# Reading the interface: a minibinder for FliW

The target is FliW, a flagellar assembly factor from Clostridium; the sequence used may cover just one domain.

Target sequence: MELISPIHGKIQYKKEEVITFKKGIPGCEEYKTYVIKEIEESPFKILQSVQNNELAFIIISPFYVIEDYEIKLSGEIIKNIKIENQKDVMIYSIVNVSSKVENITTNLRAPLVLNIKEKFGEQLIVDKDVYKIKHPLM

The binder is a 67-residue protein with three helices.

Starting sequence: MEDFEEQRRRIRRFLRAFKEFLESMSDEEIEEVRALSAVSKPARYGPDPGQALFLFFMRHYPRRRFR

Predicted complex (target, then binder):
């Protein structure tokens, strides 16, 4: 399967790689299906909508930003995205990009939680004041 | 986790390279990249071209393969 981004070109993906956000991502709720594109040697990845080729999120592991980053998953989230084993969980935070590098931040307050086995994801809110919506990357 | 410092170095390396990339671009080149994201849809981003440029840069990273 293939999609074409005007900016970063062709993305080839298998049907099995598509991740479904049943509730969507807040602000973009109508777009529920995404693929992740990895960039060689970069810690940044692209979460690309398969429904809208102009919609993508730049994502990074919050564990690369705060060493002891942690979240607790409610029973409801575990049920909604069908987590059976913690090995199947991946956590990403969305990067807020600016043309000034020192202003590039990541949202540690609202990570994306993915089940990479069942291919479901959900954005959740972490109730910890130390986790900022605009945490600098520099 | 022991690879945290390595990942921090990878982040800083990437962002430094992106900063150098931005510094090498003219205003016309910036507008050309910005226009690419507007071709299939009316302008969706404001005056800050950051995400389009970041995505464009990711496509070319890491340019050090000339050996």
């Amino acid at each position: 399967m293939e999609l074409i981004s005007p900016i970063h070109g062709k993305i080839q993906y298998k049907k099995e790689e598509v991740i479904t956000f049943k509730k969507g991502i807040p602000g973009c709720e109508e777009y529920k299906t995404y693929v992740i594109k990895e960039i060689e040697e970069s810690p940044f990845k692209i979460l690309q909508s398969v429904q809208n080729n102009e919609l993508a999120f730049i994502i990074i592991s919050p564990f690369y930003v705060i060493e002891d980053y942690e979240i607790k998953l409610s029973g409801e989230i575990i049920k909604n995205i069908k987590i059976e084993n913690q090995k199947d969980v991946m956590i990403y935070s969305i990067v807020n990009v600016s043309s000034k590098v020192e202003n590039i931040t990541t949202n540690l307050r609202a990570p994306l939680v993915l089940n990479i086995k069942e291919k479901f994801g959900e954005q959740l809110i972490v109730d910890k004041d130390v986790y900022k919506i605009k945490h600098p990357l520099m | 986790m022991e690879d945290f410092e390595e990942q921090r170095r990878r982040i800083r390396r990437f962002l430094r390279a992106f900063k150098e990339f931005l510094e090498s671009m003219s205003d016309e080149e910036i507008e050309e990249v910005r226009a690419l994201s507007a071709v299939s849809k009316p302008a969706r981003y404001g005056p800050d071209p950051g995400q389009a440029l970041f995505l464009f840069f990711m496509r070319h990273y890491p340019r050090r393969r000339f050996r």

The site on the target combines hydrophobic residues, including Phe44, Ile58, Tyr64 and Val101, with polar loop residues such as Glu54 and Ser99. Every structure here is computed, and every binding outcome is deduced from those models without any measurement.

Each variant changes the binder and is compared with the reference, the best design so far. Target residues are always marked as such.

## Variant 1

Q: What follows from aspartate in place of Ile11, asparagine in place of Phe18, isoleucine in place of Leu36 and threonine in place of Ala52?

A: The variant is far less likely to bind, by the model. In the reference's first helix, Ile11 rests against target Pro43, Ile60 and Tyr64, and Phe18 against target Val101 and Ile104. Polar replacements probably suit these greasy patches poorly, though the variant cannot be reliably positioned.

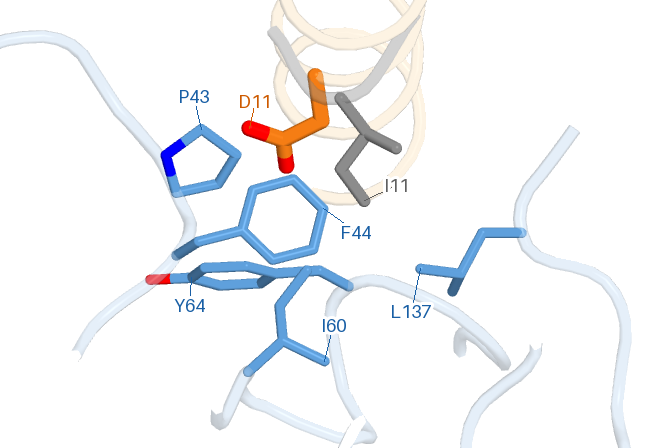
Aspartate (orange) in place of Ile11 (gray), laid onto the reference pose, near target Pro43, Ile60 and Tyr64 (blue). In every panel, a dashed line is a polar contact in that particular model; the text follows the consensus of the predictions, so the two can differ.

## Variant 2

Q: How does the binder fare with proline in place of Phe18, valine in place of Leu22 and tyrosine in place of Arg59?

A: The predicted effect is strongly negative, and no dependable binding arrangement emerges. Originally Leu22 meets target Ser99, and Arg59 meets target His8 and Gly9. Proline is a plausible culprit, since it removes Phe18's ring and tends to break helices, but its effect is not isolated.

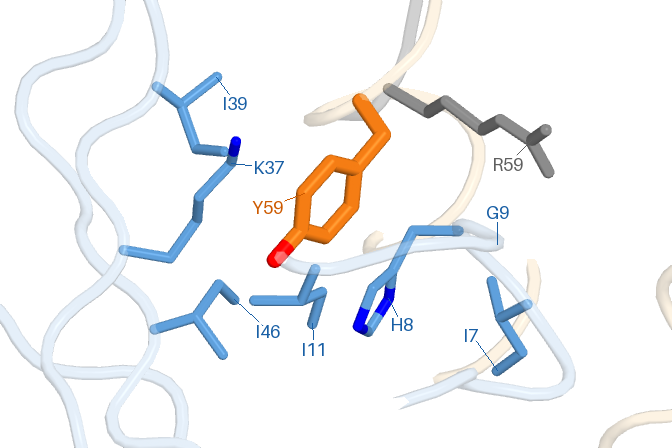
Tyrosine in place of Arg59, with target Ile7, His8 and Gly9.

## Variant 3

Q: What about tryptophan in place of Phe4, tyrosine in place of Arg8, valine in place of Pro49 and glutamate in place of Gln51?

A: This variant is predicted to bind more weakly. Trp4 gains a hydrogen bond to the backbone of target Phe63 but loses packing against target Val65 and Ile66. Bonds to the target backbone disappear from Arg8 (to Tyr64 and Leu137) and Gln51 (to Ala56). Glutamate may also be costly beside nonpolar side chains.

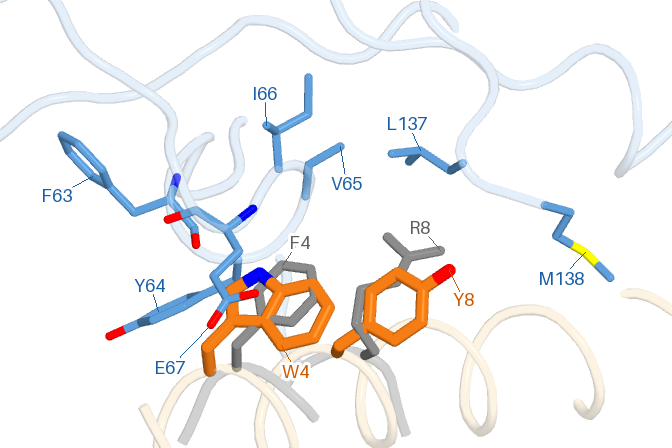
Tryptophan in place of Phe4 and tyrosine in place of Arg8, with target Phe63, Tyr64 and Leu137.

## Variant 4

Q: What comes of tyrosine in place of Phe4, phenylalanine in place of both Leu15 and Leu55, and leucine in place of Phe54?

A: The combination is computed to be very unfavorable. In the third helix, Leu54 keeps target Ile58 but gives up target Phe44, Val97 and Ile104. Phe15 trades target Val101 for Ile104, while Phe55 spreads onto target Ile7, Ala56 and Phe57. Wider contact need not mean better fit: the new rings may be too bulky.

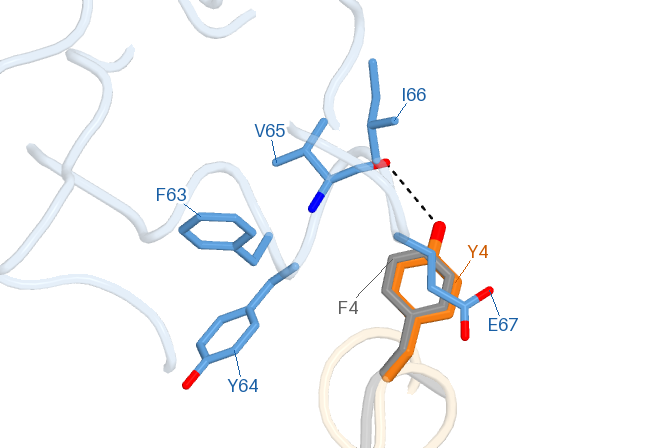
Tyrosine in place of Phe4, beside target Phe63 through Glu67.

## Variant 5

Q: What happens with valine in place of both Ile11 and Leu22, and leucine in place of Phe54?

A: Predicted binding is about the same, so the reference stays. Val11 sits against target Pro43, Phe44 and Ile60, Val22 reaches target Val101, and Leu54 holds target Ile58 and Val97. Smaller hydrophobic residues seem tolerated here, suggesting that Leu54 alone does not explain variant 4.

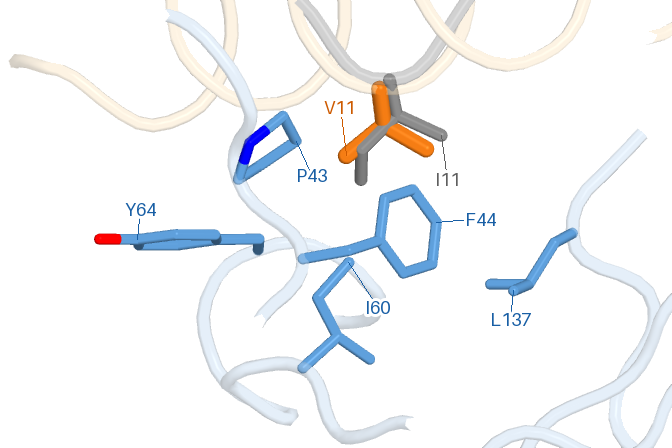
Valine in place of Ile11, with target Pro43, Phe44 and Ile60.

## Variant 6

Q: How do tyrosine in place of Arg8, phenylalanine in place of Lys19, glutamine in place of Gly50 and leucine in place of Gln51 compare?

A: The predicted effect is neutral. Positions 8 and 51 lose their hydrogen bonds to the target backbone, although Leu51 still touches target Ile58. Phe19 keeps lysine's contact with target Val101. Gln50 lies along target Val97, Ser98 and Ser99, which glycine only grazes, perhaps offsetting the losses.

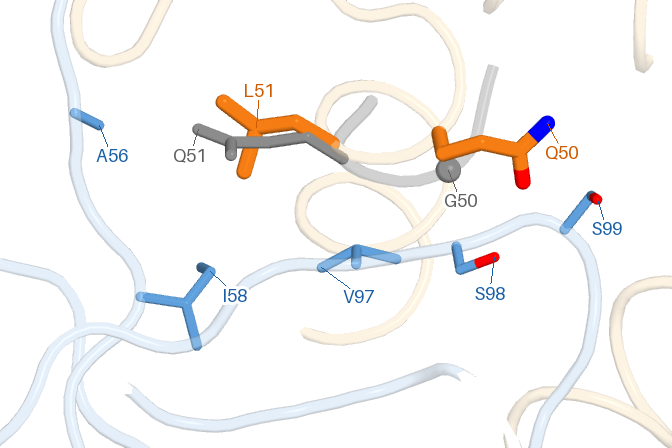
Leucine in place of Gln51 and glutamine in place of Gly50, with target Ala56, Ile58 and Val97.

## Variant 7

Q: What results from leucine in place of both Lys41 and Pro62, and asparagine in place of Phe54?

A: By the model, this variant is less likely to bind. The binder shifts, with Asn54 meeting target Val97 and Ser98 but leaving target Phe44, Ile58 and Ile104. Leu62 moves from target Glu41 to target Ile7 and Ile39, and position 41 stays free. Losing hydrophobic bulk at 54 plausibly unseats the helix.

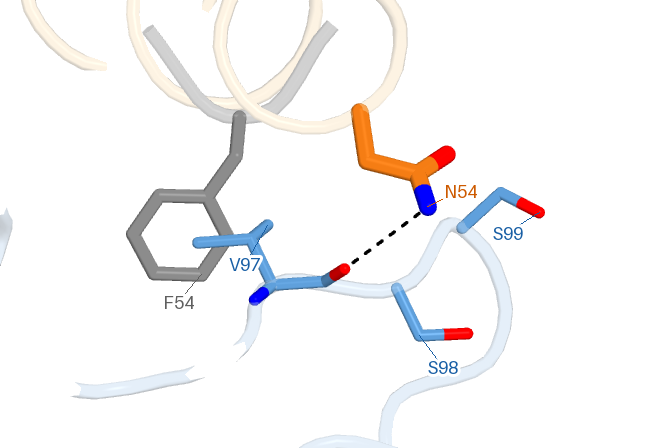
Asparagine in place of Phe54, the old binder laid onto the new pose, with target Val97, Ser98 and Ser99.

## Variant 8

Q: What is the effect of tryptophan in place of Phe4, valine in place of Phe18 and threonine in place of Leu55?

A: The set is computed to be highly unfavorable, and its placement is too uncertain to read. In the reference, Leu55 nestles against target His8, Ile46 and Ile58. Threonine is smaller and more polar, and valine has less reach than Phe18, so both helices may lose their hold.

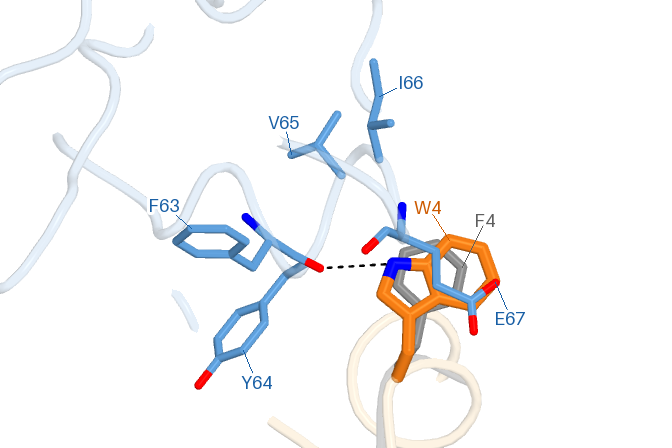
Tryptophan in place of Phe4, beside target Phe63 through Glu67.

## Variant 9

Q: What about tryptophan in place of both Phe14 and Lys19, methionine in place of Leu15 and glutamate in place of Asp48?

A: The predicted effect is negative. Trp14 adds target Ile39 to the old contacts with target Ser42 and Phe44, and Trp19 adds target Glu102. Glu48 remains peripheral. Met15 loses target Val101 and Leu137, which may outweigh what the larger rings gain.

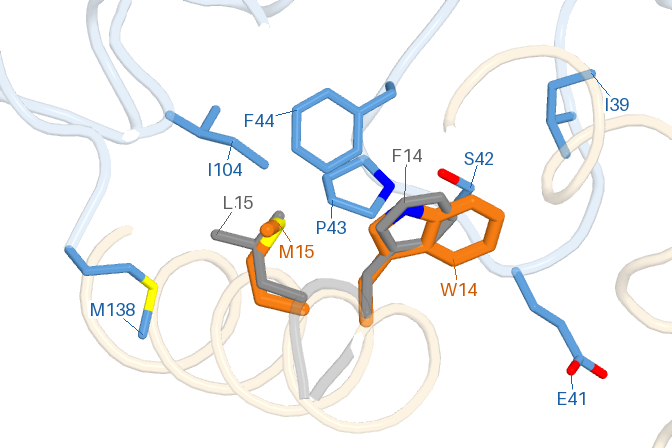
Methionine in place of Leu15 and tryptophan in place of Phe14, with target Ile39, Phe44 and Met138.

## Variant 10

Q: What follows from tyrosine in place of Phe4, valine in place of both Ile11 and Leu36, and histidine in place of Arg65?

A: Computed binding is essentially unchanged. Tyr4 hydrogen-bonds to the backbone of target Val65, Val11 retains only target Pro43, and Val36 stays at the fringe. His65 drops arginine's salt bridge to target Glu40, which therefore seems dispensable or compensated.

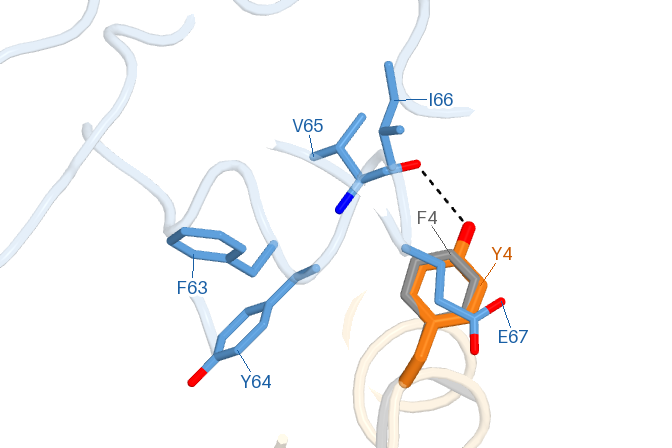
Tyrosine in place of Phe4, with target Tyr64, Val65, Ile66 and Glu67.

## Variant 11

Q: How does the binder fare with lysine in place of Arg10, serine in place of Val39 and methionine in place of Phe54?

A: It is predicted to bind more tightly, and all three changes enter the reference. Met54 retains target Phe44, Ile58 and Val97, and Ser39 brushes target Glu54. Lys10 keeps target Pro43 but loses the bond to target Ser42's backbone. Flexible methionine may fit better than a ring, though the contacts do not clearly explain the gain.

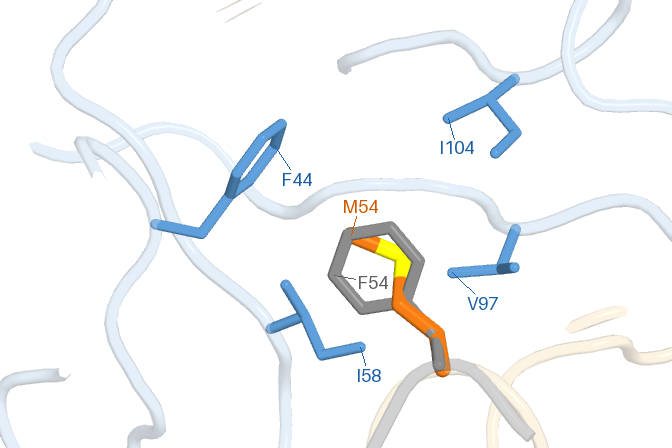
Methionine in place of Phe54, with target Phe44, Ile58, Val97 and Ile104.

## Variant 12

Q: What comes of arginine in place of both Gln7 and Lys41, serine in place of Gly46 and valine in place of Phe56?

A: The set is computed to be favorable and becomes the reference. Arg7 keeps glutamine's contact with target Tyr64 and adds a hydrogen bond to target Phe63's backbone. The other new residues make little or no contact. Elsewhere, Asp48 bonds to target Ser98 and Leu55's backbone to target His8. These gains may together outweigh losses such as Arg8's bond to target Tyr64.

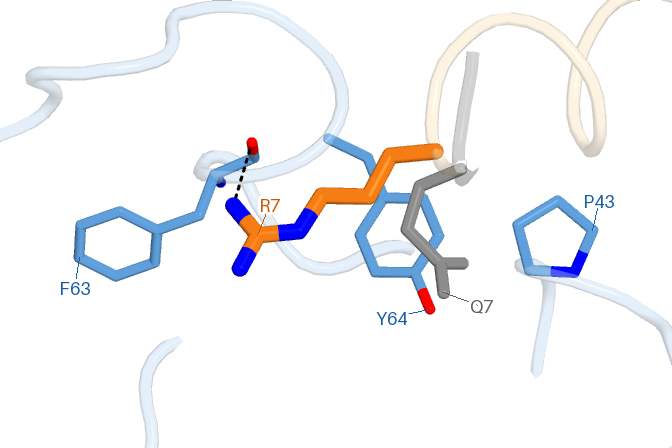
Arginine in place of Gln7, with target Pro43, Phe63 and Tyr64.

## Variant 13

Q: What happens with isoleucine in place of Ser40, aspartate in place of Gln51, threonine in place of Arg59 and alanine in place of Pro62?

A: The variant is predicted to bind much more weakly. Asp51 bonds to the target backbone at Val97 instead of Ala56 and leaves target Ile58. Ala62 loses target Glu40 and Glu41, while Ile40 adds target Ile7 and Thr59 keeps target His8. As in variant 3, an acid at 51 may be part of the problem.

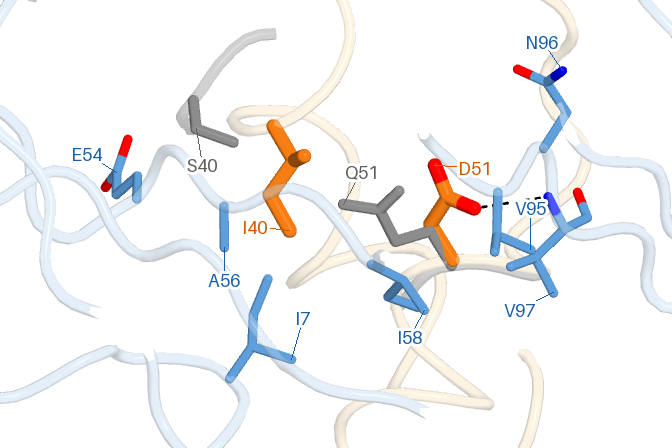
Aspartate in place of Gln51 and isoleucine in place of Ser40, with target Ile7, Glu54, Ala56 and Val97.

## Variant 14

Q: How do arginine in place of Leu36, proline in place of Arg44 and asparagine in place of Gln51 compare?

A: By the model, binding is about as likely as before, and the reference stands. Positions 36 and 44 hardly engage the target. Asn51 keeps target Val97 but loses target Ile58 and the bond to target Ala56. Since asparagine resembles an uncharged aspartate, charge may matter more here than that bond.

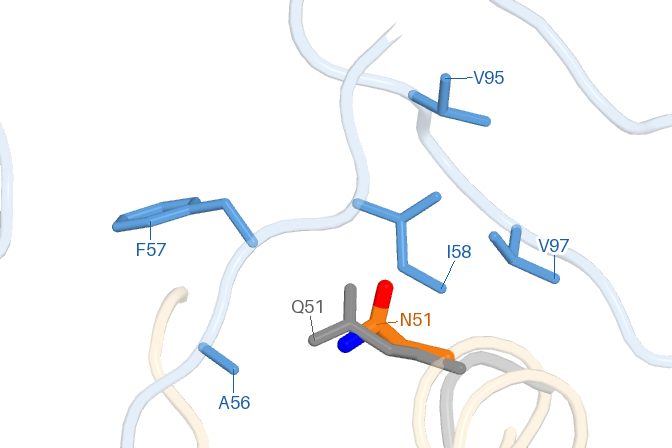
Asparagine in place of Gln51, with target Ala56, Ile58 and Val97.

## Variant 15

Q: What results from arginine in place of Phe14, aspartate in place of Met58 and threonine in place of Arg59?

A: The predicted effect is severely negative, with no trustworthy complex to inspect. In the reference, Phe14 covers target Ser42 and Phe44, and Met58 covers target Ile39, Phe44, Ile46 and Ile58. Charged groups would have to shed water to lie on this largely nonpolar surface, probably at a heavy cost.

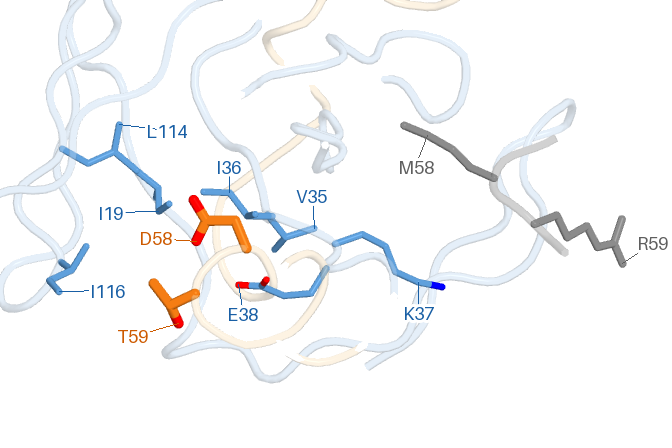
Aspartate in place of Met58 and threonine in place of Arg59, laid onto the reference pose, with target Val35, Ile36 and Lys37.

## Variant 16

Q: What is the effect of alanine in place of Arg8 and lysine in place of both Arg41 and Arg59?

A: The changes are computed to be roughly neutral and are not kept. Ala8 loses the bond to target Leu137's backbone, Lys41 loses a glancing contact with target Leu55, and Lys59 still leans on target His8. Arg8 appears to contribute little.

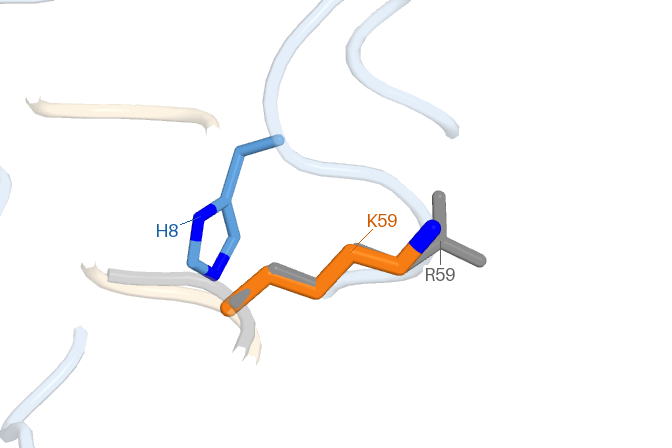
Lysine in place of Arg59, beside target His8.

## Variant 17

Q: What about glutamate in place of both Arg7 and Arg41, tryptophan in place of Arg8 and valine in place of Ala52?

A: This variant is far less likely to bind, by the model. Glu7 still touches target Tyr64 but loses the bond to target Phe63. Trp8 meets target Val65 and Leu137, Val52 keeps target Ile7, and Glu41's backbone bonds to target Glu54. Hydrogen bonds from binder Glu2, Ser39 and Asp48 disappear. The added negative charge may suit this glutamate-rich site poorly.

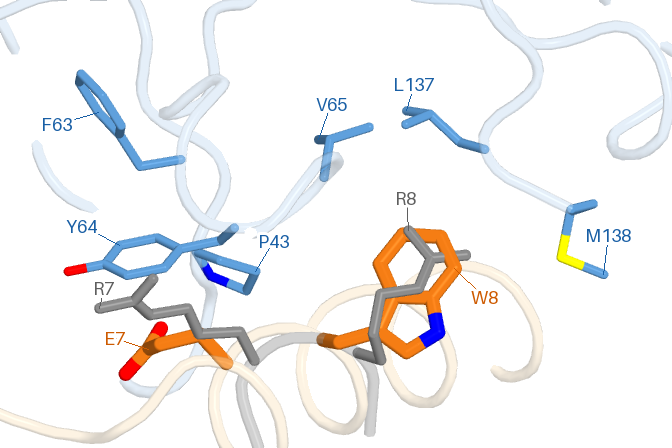
Tryptophan in place of Arg8 and glutamate in place of Arg7, with target Phe63, Tyr64, Val65 and Leu137.

## What FliW wants from a binder

The best design overall is variant 12, which has a confidently modelled interface and is predicted to bind more tightly than the start. It carries Lys10, Ser39 and Met54 from variant 11, plus Arg7, Arg41, Ser46 and Val56.

Final sequence: MEDFEERRRKIRRFLRAFKEFLESMSDEEIEEVRALSASSRPARYSPDPGQALMLVFMRHYPRRRFR

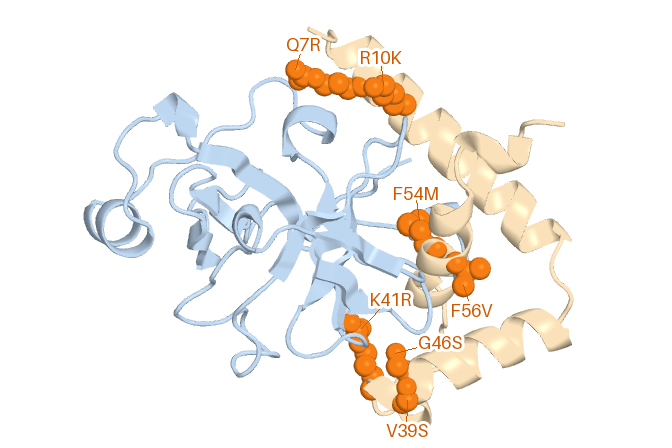
The final complex, with the target pale blue, the binder pale orange and side chains that differ from the start as orange spheres.

Because changes always come in groups, preferences at single positions are inferences. The predictions favor a hydrophobic face across two helices: binder Ile11, Phe14, Leu15, Phe18, Met54, Leu55 and Met58, covering the region around target Phe44, Ile58 and Val101. Valine is tolerated at 11 and leucine at 54, whereas every variant altering 14, 15, 18, 55 or 58 fares worse.

Around that face, they favor a design with a long hydrogen-bond donor at 7, an uncharged residue at 51, phenylalanine or tyrosine at 4, and arginine or lysine at 59. Arg8 and Arg65 appear replaceable. The predictions argue against charged or polar residues in the hydrophobic face, proline within the first helix, rings at 15 and 55, and acids at 7 or 51.